# Editing a nanobody against a HicA toxin

The target was a bacterial HicA family toxin from a type II toxin-antitoxin system.

Target sequence: MTSRQVRRVLAKAGWRVDRQQGSHVMLVRGDGTGLVVVPDHPGDLRPGTVRAILKQAGLTPDEFNRLRRE

Starting nanobody, numbered sequentially along the chain: QVKLEESGGGSVQTGGSLRLTCAASGRTDSIIILGWFRQAPGKEREFVSGIAVKFDLTGYADSVKGRFTISRDNAKNTVDLQMNSLKPEDTAIYYCAALVHDRSDDDDEMYYYWGQGTQVTVSS

Predicted starting complex, target first:
Amino acid sequence: MTSRQVRRVLAKAGWRVDRQQGSHVMLVRGDGTGLVVVPDHPGDLRPGTVRAILKQAGLTPDEFNRLRRE
Amino acid sequence: QVKLEESGGGSVQTGGSLRLTCAASGRTDSIIILGWFRQAPGKEREFVSGIAVKFDLTGYADSVKGRFTISRDNAKNTVDLQMNSLKPEDTAIYYCAALVHDRSDDDDEMYYYWGQGTQVTVSS
């Protein structure tokens, strides 16, 4: 999955972009809770990077895939 | 590599307070977020709070917002978690966590370093 694809799914879970620092996109929830960092580069994210993002977001792989299908 | 060391855990009654400290050492220049996760028995490790170390940007889980405060020492590489108004559901092992981005490769690898954990127990 690309950075944009991951960020699209996170938006469905209520995450919004707060700011970007170089190649790091910082996301917060709409109420200002949480903190997620997603790398911004053109290729696919490595599986370990995606798992780290899901851990930050409090999403299981099943929840992520369910949101992805919506 | 990054090494994390927690302190400040313990037992308190409902409504009490504790302060956790985490010290980071090693290659700390690669740390993006320094903060805390927790794991209650039989549950997954969950995010509690974190600071983006280059910005004054903090994050809190819904369940702790307004009760917990994360702060970073100006000398950097340490974070404190002040936990107020503690509840039995806050009982968990608290892990210091450092999200790093290893730039020695294509800069696409992020992962966590973890501390050993410190027990926090909140009794009724």

All structures and binding outcomes here were computed, not measured.

## Design 1

I32->T in CDR1 and L57->I in CDR2 made predicted affinity much lower than the starting design's. The binder's I32 had rested against target H24 and V37, and its L57 against target L35. Threonine is smaller and more polar, and isoleucine branches closer to the backbone than leucine, so either may have spoiled the fit. No reliable pose emerged.

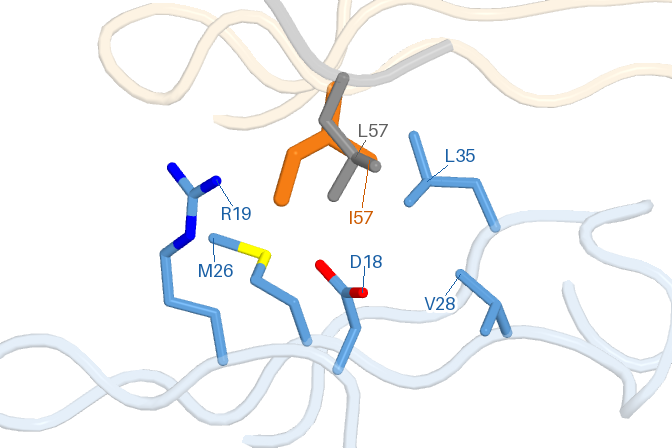
L57->I near target R19, M26 and L35, with the old side chain gray, the new one orange and target residues blue. The close-ups each come from a single predicted structure, whose polar contacts are dashed; some don't hold up in repeat predictions, and the text doesn't count them.

## Design 2

With F55->K and G59->Y, both in CDR2, predicted affinity rose above the starting design's. Glycine had only grazed target G34 and L35, whereas tyrosine lay against V28, L35 and D18 and hydrogen-bonded to D18. Lysine gave up phenylalanine's contact with target R19 and only brushed Q21, while binder L57 switched from target L35 to R19.

Filling the space at 59 plausibly drove the gain, though neither replacement was tested alone. This became the best design so far.

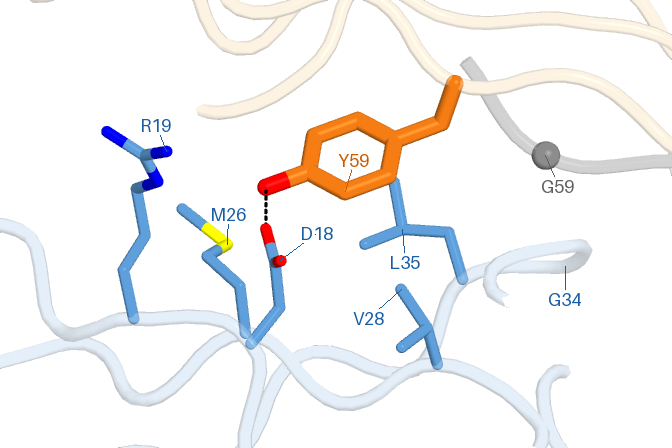
G59->Y beside target D18, V28, G34 and L35.

## Design 3

Predicted affinity was lower than design 2's after H101->E and R103->F in CDR3. Glutamate kept histidine's hydrogen bond to target H24 but lost its contact with P39. Phenylalanine, whose side chain cannot make arginine's hydrogen bond to target S23, found no steady partner.

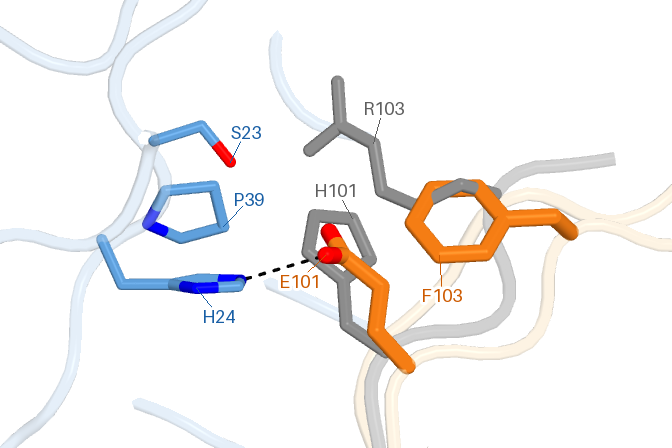
H101->E and R103->F with target S23, H24 and P39.

## Design 4

Y59->R in CDR2 and D106->F in CDR3 left predicted affinity far below design 2's, without a dependable pose. The binder's Y59 had covered target D18, V28 and L35, and its D106 had made a backbone hydrogen bond to target R46. Arginine might have paired with D18, but it may also have been repelled by nearby target R19.

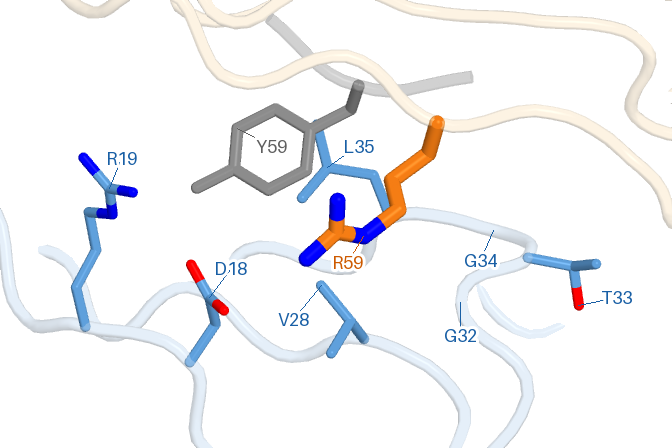
Y59->R among target D18, R19, V28 and L35.

## Design 5

The CDR3 pair L99->S and R103->Q gave much lower predicted affinity than design 2. Leucine had sat against target V37, and arginine had hydrogen-bonded to target S23. Small, polar serine is a poor partner for valine, which may have mattered, but the complex was too uncertain to tell.

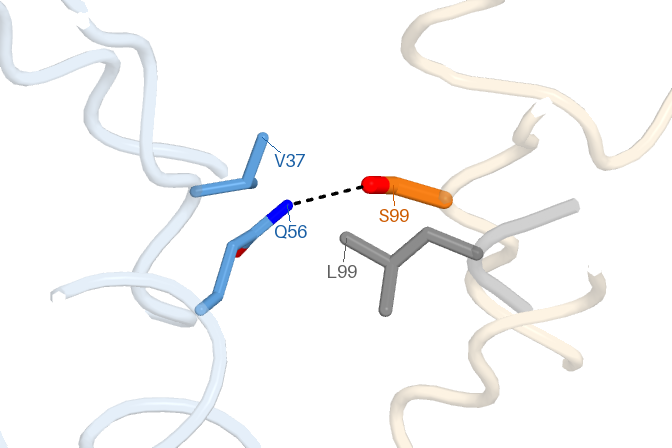
L99->S near target V37 and Q56.

## Design 6

Y59->L in CDR2 with Y111->S in CDR3 lowered predicted affinity sharply from design 2 and yielded no trustworthy pose. Leucine is hydrophobic but cannot reproduce tyrosine's hydrogen bond to target D18. The binder's Y111 had only skimmed target A52, though it could also have supported its own loop.

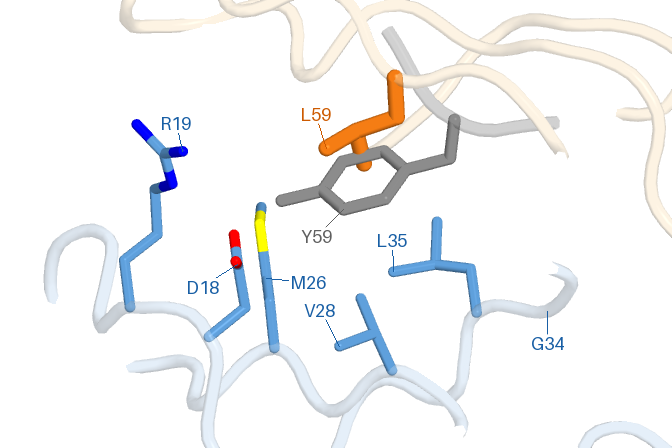
Y59->L with target D18, V28 and L35.

## Design 7

After H101->Q and R103->N in CDR3, predicted affinity came out lower than design 2's. Glutamine still hydrogen-bonded to target H24, but histidine's snug fit against H24 and P39 was gone. Asparagine, much shorter than arginine, lost the bond to target S23. Farther away, binder Y60 lost its backbone hydrogen bond to target G34.

As in design 3, keeping a hydrogen bond to H24 was not enough, suggesting that histidine's ring, arginine's reach or both mattered.

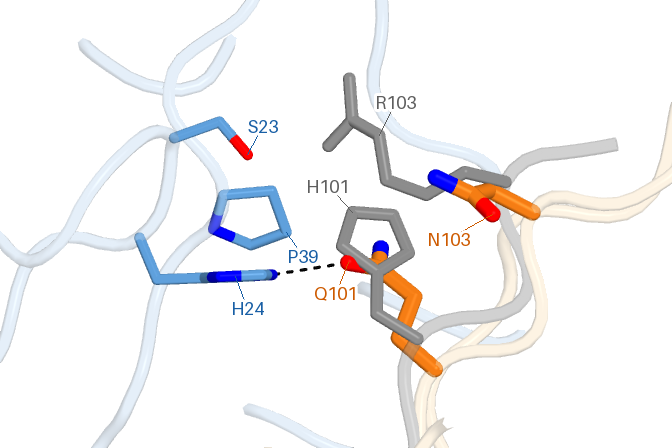
H101->Q and R103->N beside target S23, H24 and P39.

## Design 8

Y59->I in CDR2 and Y112->F in CDR3 produced much lower predicted affinity than design 2. Phenylalanine touched target Q56 as tyrosine had. Isoleucine contacted target M26 and L35 but lost D18 and V28. Despite new contacts elsewhere, binder I33 left target V37, and the backbone bond between binder Y60 and target G34 broke. The contacts pointed to position 59 as the likelier cause.

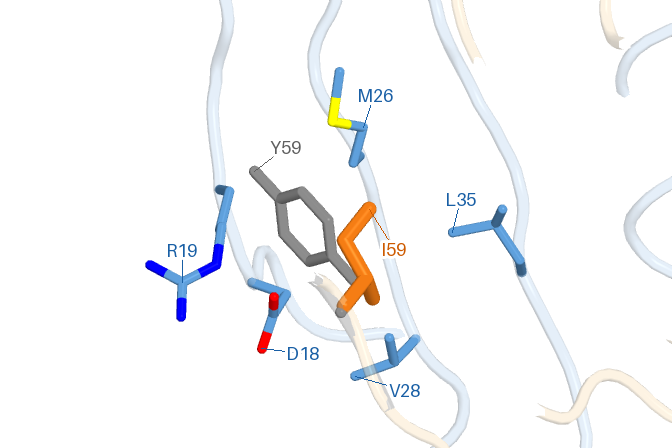
Y59->I near target D18, M26, V28 and L35, with the old binder laid onto the new pose.

## Design 9

With I32->R in CDR1 and K55->R in CDR2, predicted affinity dropped far below design 2's, and the binder could not be placed reliably. Isoleucine had leaned on target H24, where a long, charged arginine may have fitted poorly. Lysine had scarcely reached target Q21, so its contacts explained little.

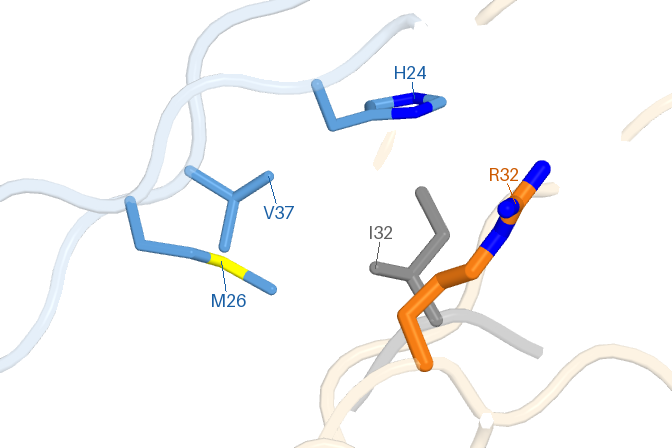
I32->R near target H24, M26 and V37.

## Design 10

E109->S and M110->S in CDR3 brought a large fall in predicted affinity from design 2, leaving the pose unresolved. Glutamate had lain along target R46 and G48, hydrogen-bonding to the G48 backbone. Methionine had nestled among target V37, P39, T49 and I53, with a backbone bond to T49. Serine was probably too short for either role.

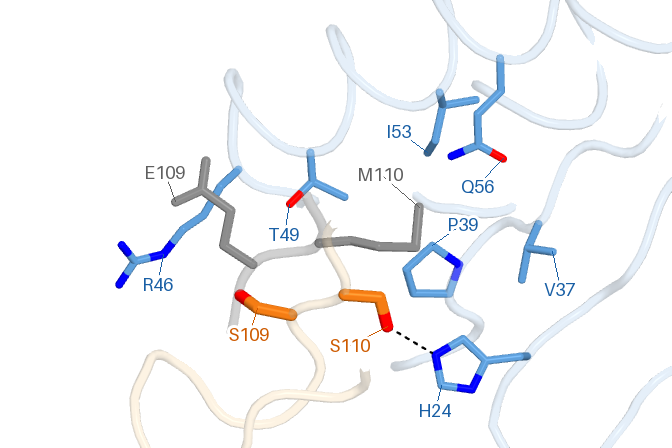
E109->S and M110->S with target V37, P39, R46, T49 and I53.

## Design 11

Predicted affinity was much lower than design 2's with I33->V in CDR1 and Y59->A in CDR2. The binder's I33 had touched target M26, L35 and V37, and its Y59 had reached D18, V28 and L35. No convincing pose formed, perhaps because shrinking both side chains left the hydrophobic surface around L35 poorly covered.

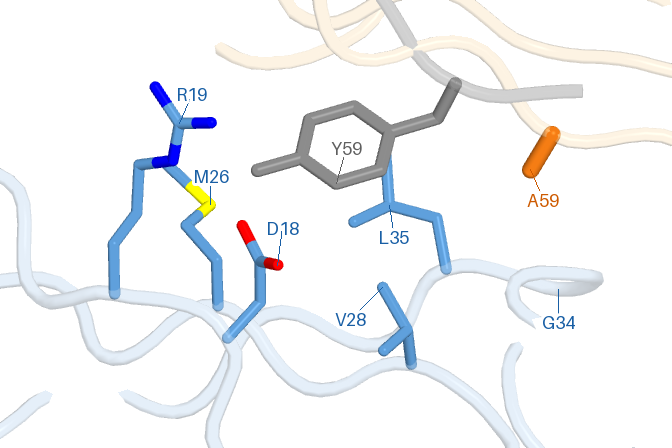
Y59->A facing target D18, V28 and L35.

## Design 12

With K55->D and Y59->H in CDR2, predicted affinity was higher than design 2's. Where lysine had just grazed target Q21, aspartate hydrogen-bonded to it and formed a salt bridge with target R19. Histidine gave up tyrosine's contacts with target D18 and V28, stayed against L35, and hydrogen-bonded to R19 and the G34 backbone.

A negative charge and a compact polar ring seemed to suit the area around R19, although their contributions could not be separated. This became the best design so far.

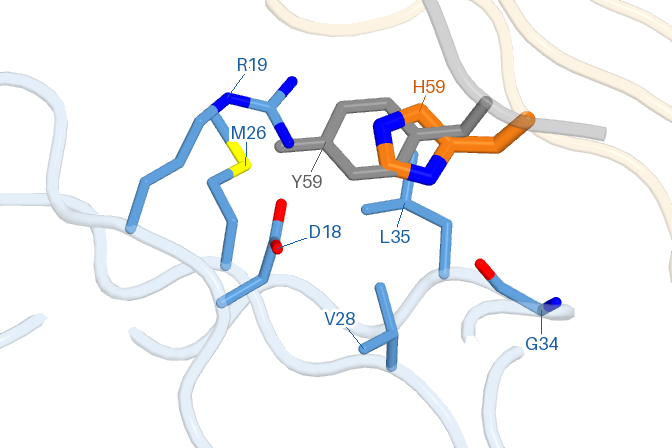
Y59->H beside target D18, R19, G34 and L35.

## Design 13

L99->V and D106->P in CDR3 sent predicted affinity far below design 12's. Valine kept leucine's contact with target V37 and added Q56. Proline lost aspartate's backbone hydrogen bond to target R46, and binder H59 and Y60 both lost their bonds to target G34. Proline's rigid backbone may have reshaped the loop and disturbed the wider fit.

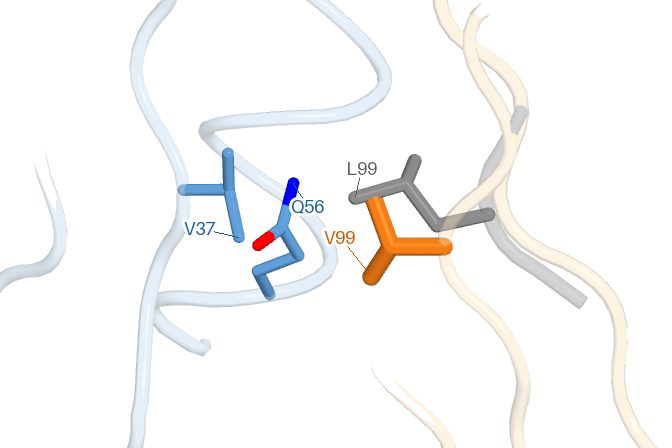
L99->V with target V37 and Q56.

## Design 14

I32->P in CDR1 with D108->E in CDR3 gave much lower predicted affinity than design 12. Aspartate had only brushed target R46 and T49, while the longer glutamate met P39 and T49 and hydrogen-bonded to H41. But proline lost isoleucine's contact with target H24, and the pose shifted. Binder D55 lost its salt bridge to target R19, and binder I33 came off target V37. These losses apparently outweighed the new contacts.

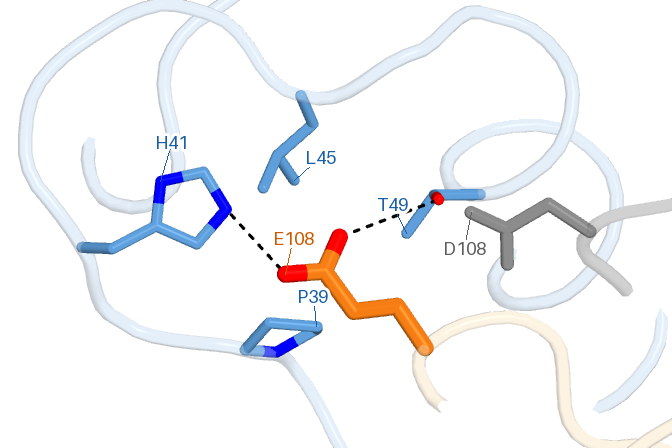
D108->E near target P39, H41 and T49, with the old binder laid onto the new pose.

## Design 15

Following I33->M in CDR1 and E109->N in CDR3, predicted affinity fell steeply from design 12, with no credible pose. Isoleucine had fitted against target L35 and V37, and glutamate against target R46, G48 and T49. Flexible methionine may have matched less well, and shorter, neutral asparagine removed a negative charge near R46.

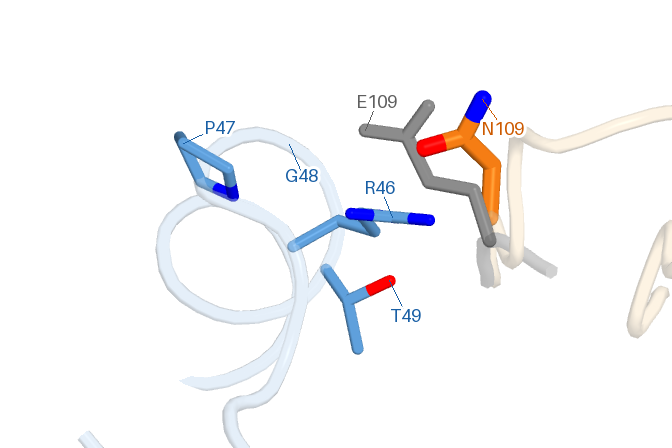
E109->N beside target R46, G48 and T49.

## Design 16

D55->T in CDR2 and D108->P in CDR3 made predicted affinity much lower than design 12's and left the pose uncertain. Uncharged threonine could not keep aspartate's salt bridge to target R19. The binder's D108 had made only glancing contact with target R46 and T49, but proline there may have distorted the loop carrying E109 and M110.

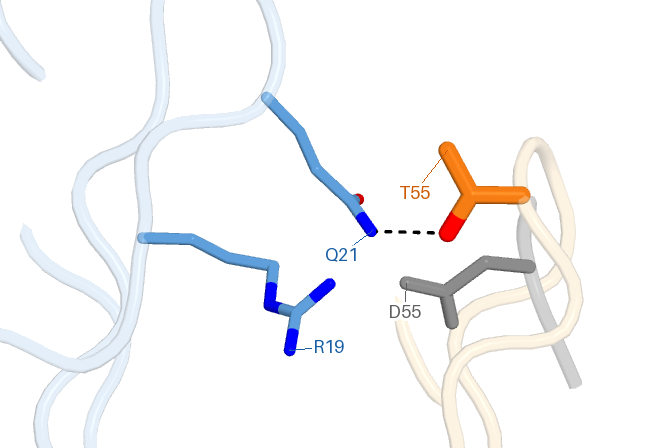
D55->T with target R19 and Q21.

## The best design and what the target wants

Design 12 was the best overall, differing from the start by F55->D and G59->H. Its predicted affinity was much higher than the starting design's, and its modelled interface was moderately confident.

Final sequence: QVKLEESGGGSVQTGGSLRLTCAASGRTDSIIILGWFRQAPGKEREFVSGIAVKDDLTHYADSVKGRFTISRDNAKNTVDLQMNSLKPEDTAIYYCAALVHDRSDDDDEMYYYWGQGTQVTVSS

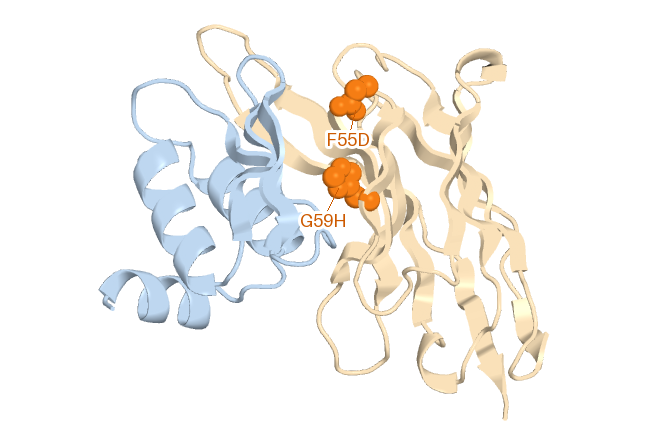
The whole final complex, with the target pale blue, the binder pale orange and side chains that differ from the start as orange spheres.

Because replacements came in pairs, preferences at single positions remain inferences. In CDR2, the predictions favored aspartate at 55, facing target R19 and Q21, and a hydrogen-bonding ring at 59, against target L35. Histidine and tyrosine both appeared in improved designs, while arginine, leucine, isoleucine and alanine did not. Next door, binder Y60 held target G34 through its backbone.

The predictions also favored keeping hydrophobic side chains at binder I32, I33, L99 and M110, which covered target H24, L35, V37, P39 and I53. Around them, binder H101 offered a ring to target H24, R103 reached target S23, and D106 and E109 held the stretch around target R46.

The changes to avoid, on these predictions, were shrinking the hydrophobic contacts, putting proline at binder 32, 106 or 108, and accepting new local contacts at the cost of established bonds to target R19 and G34.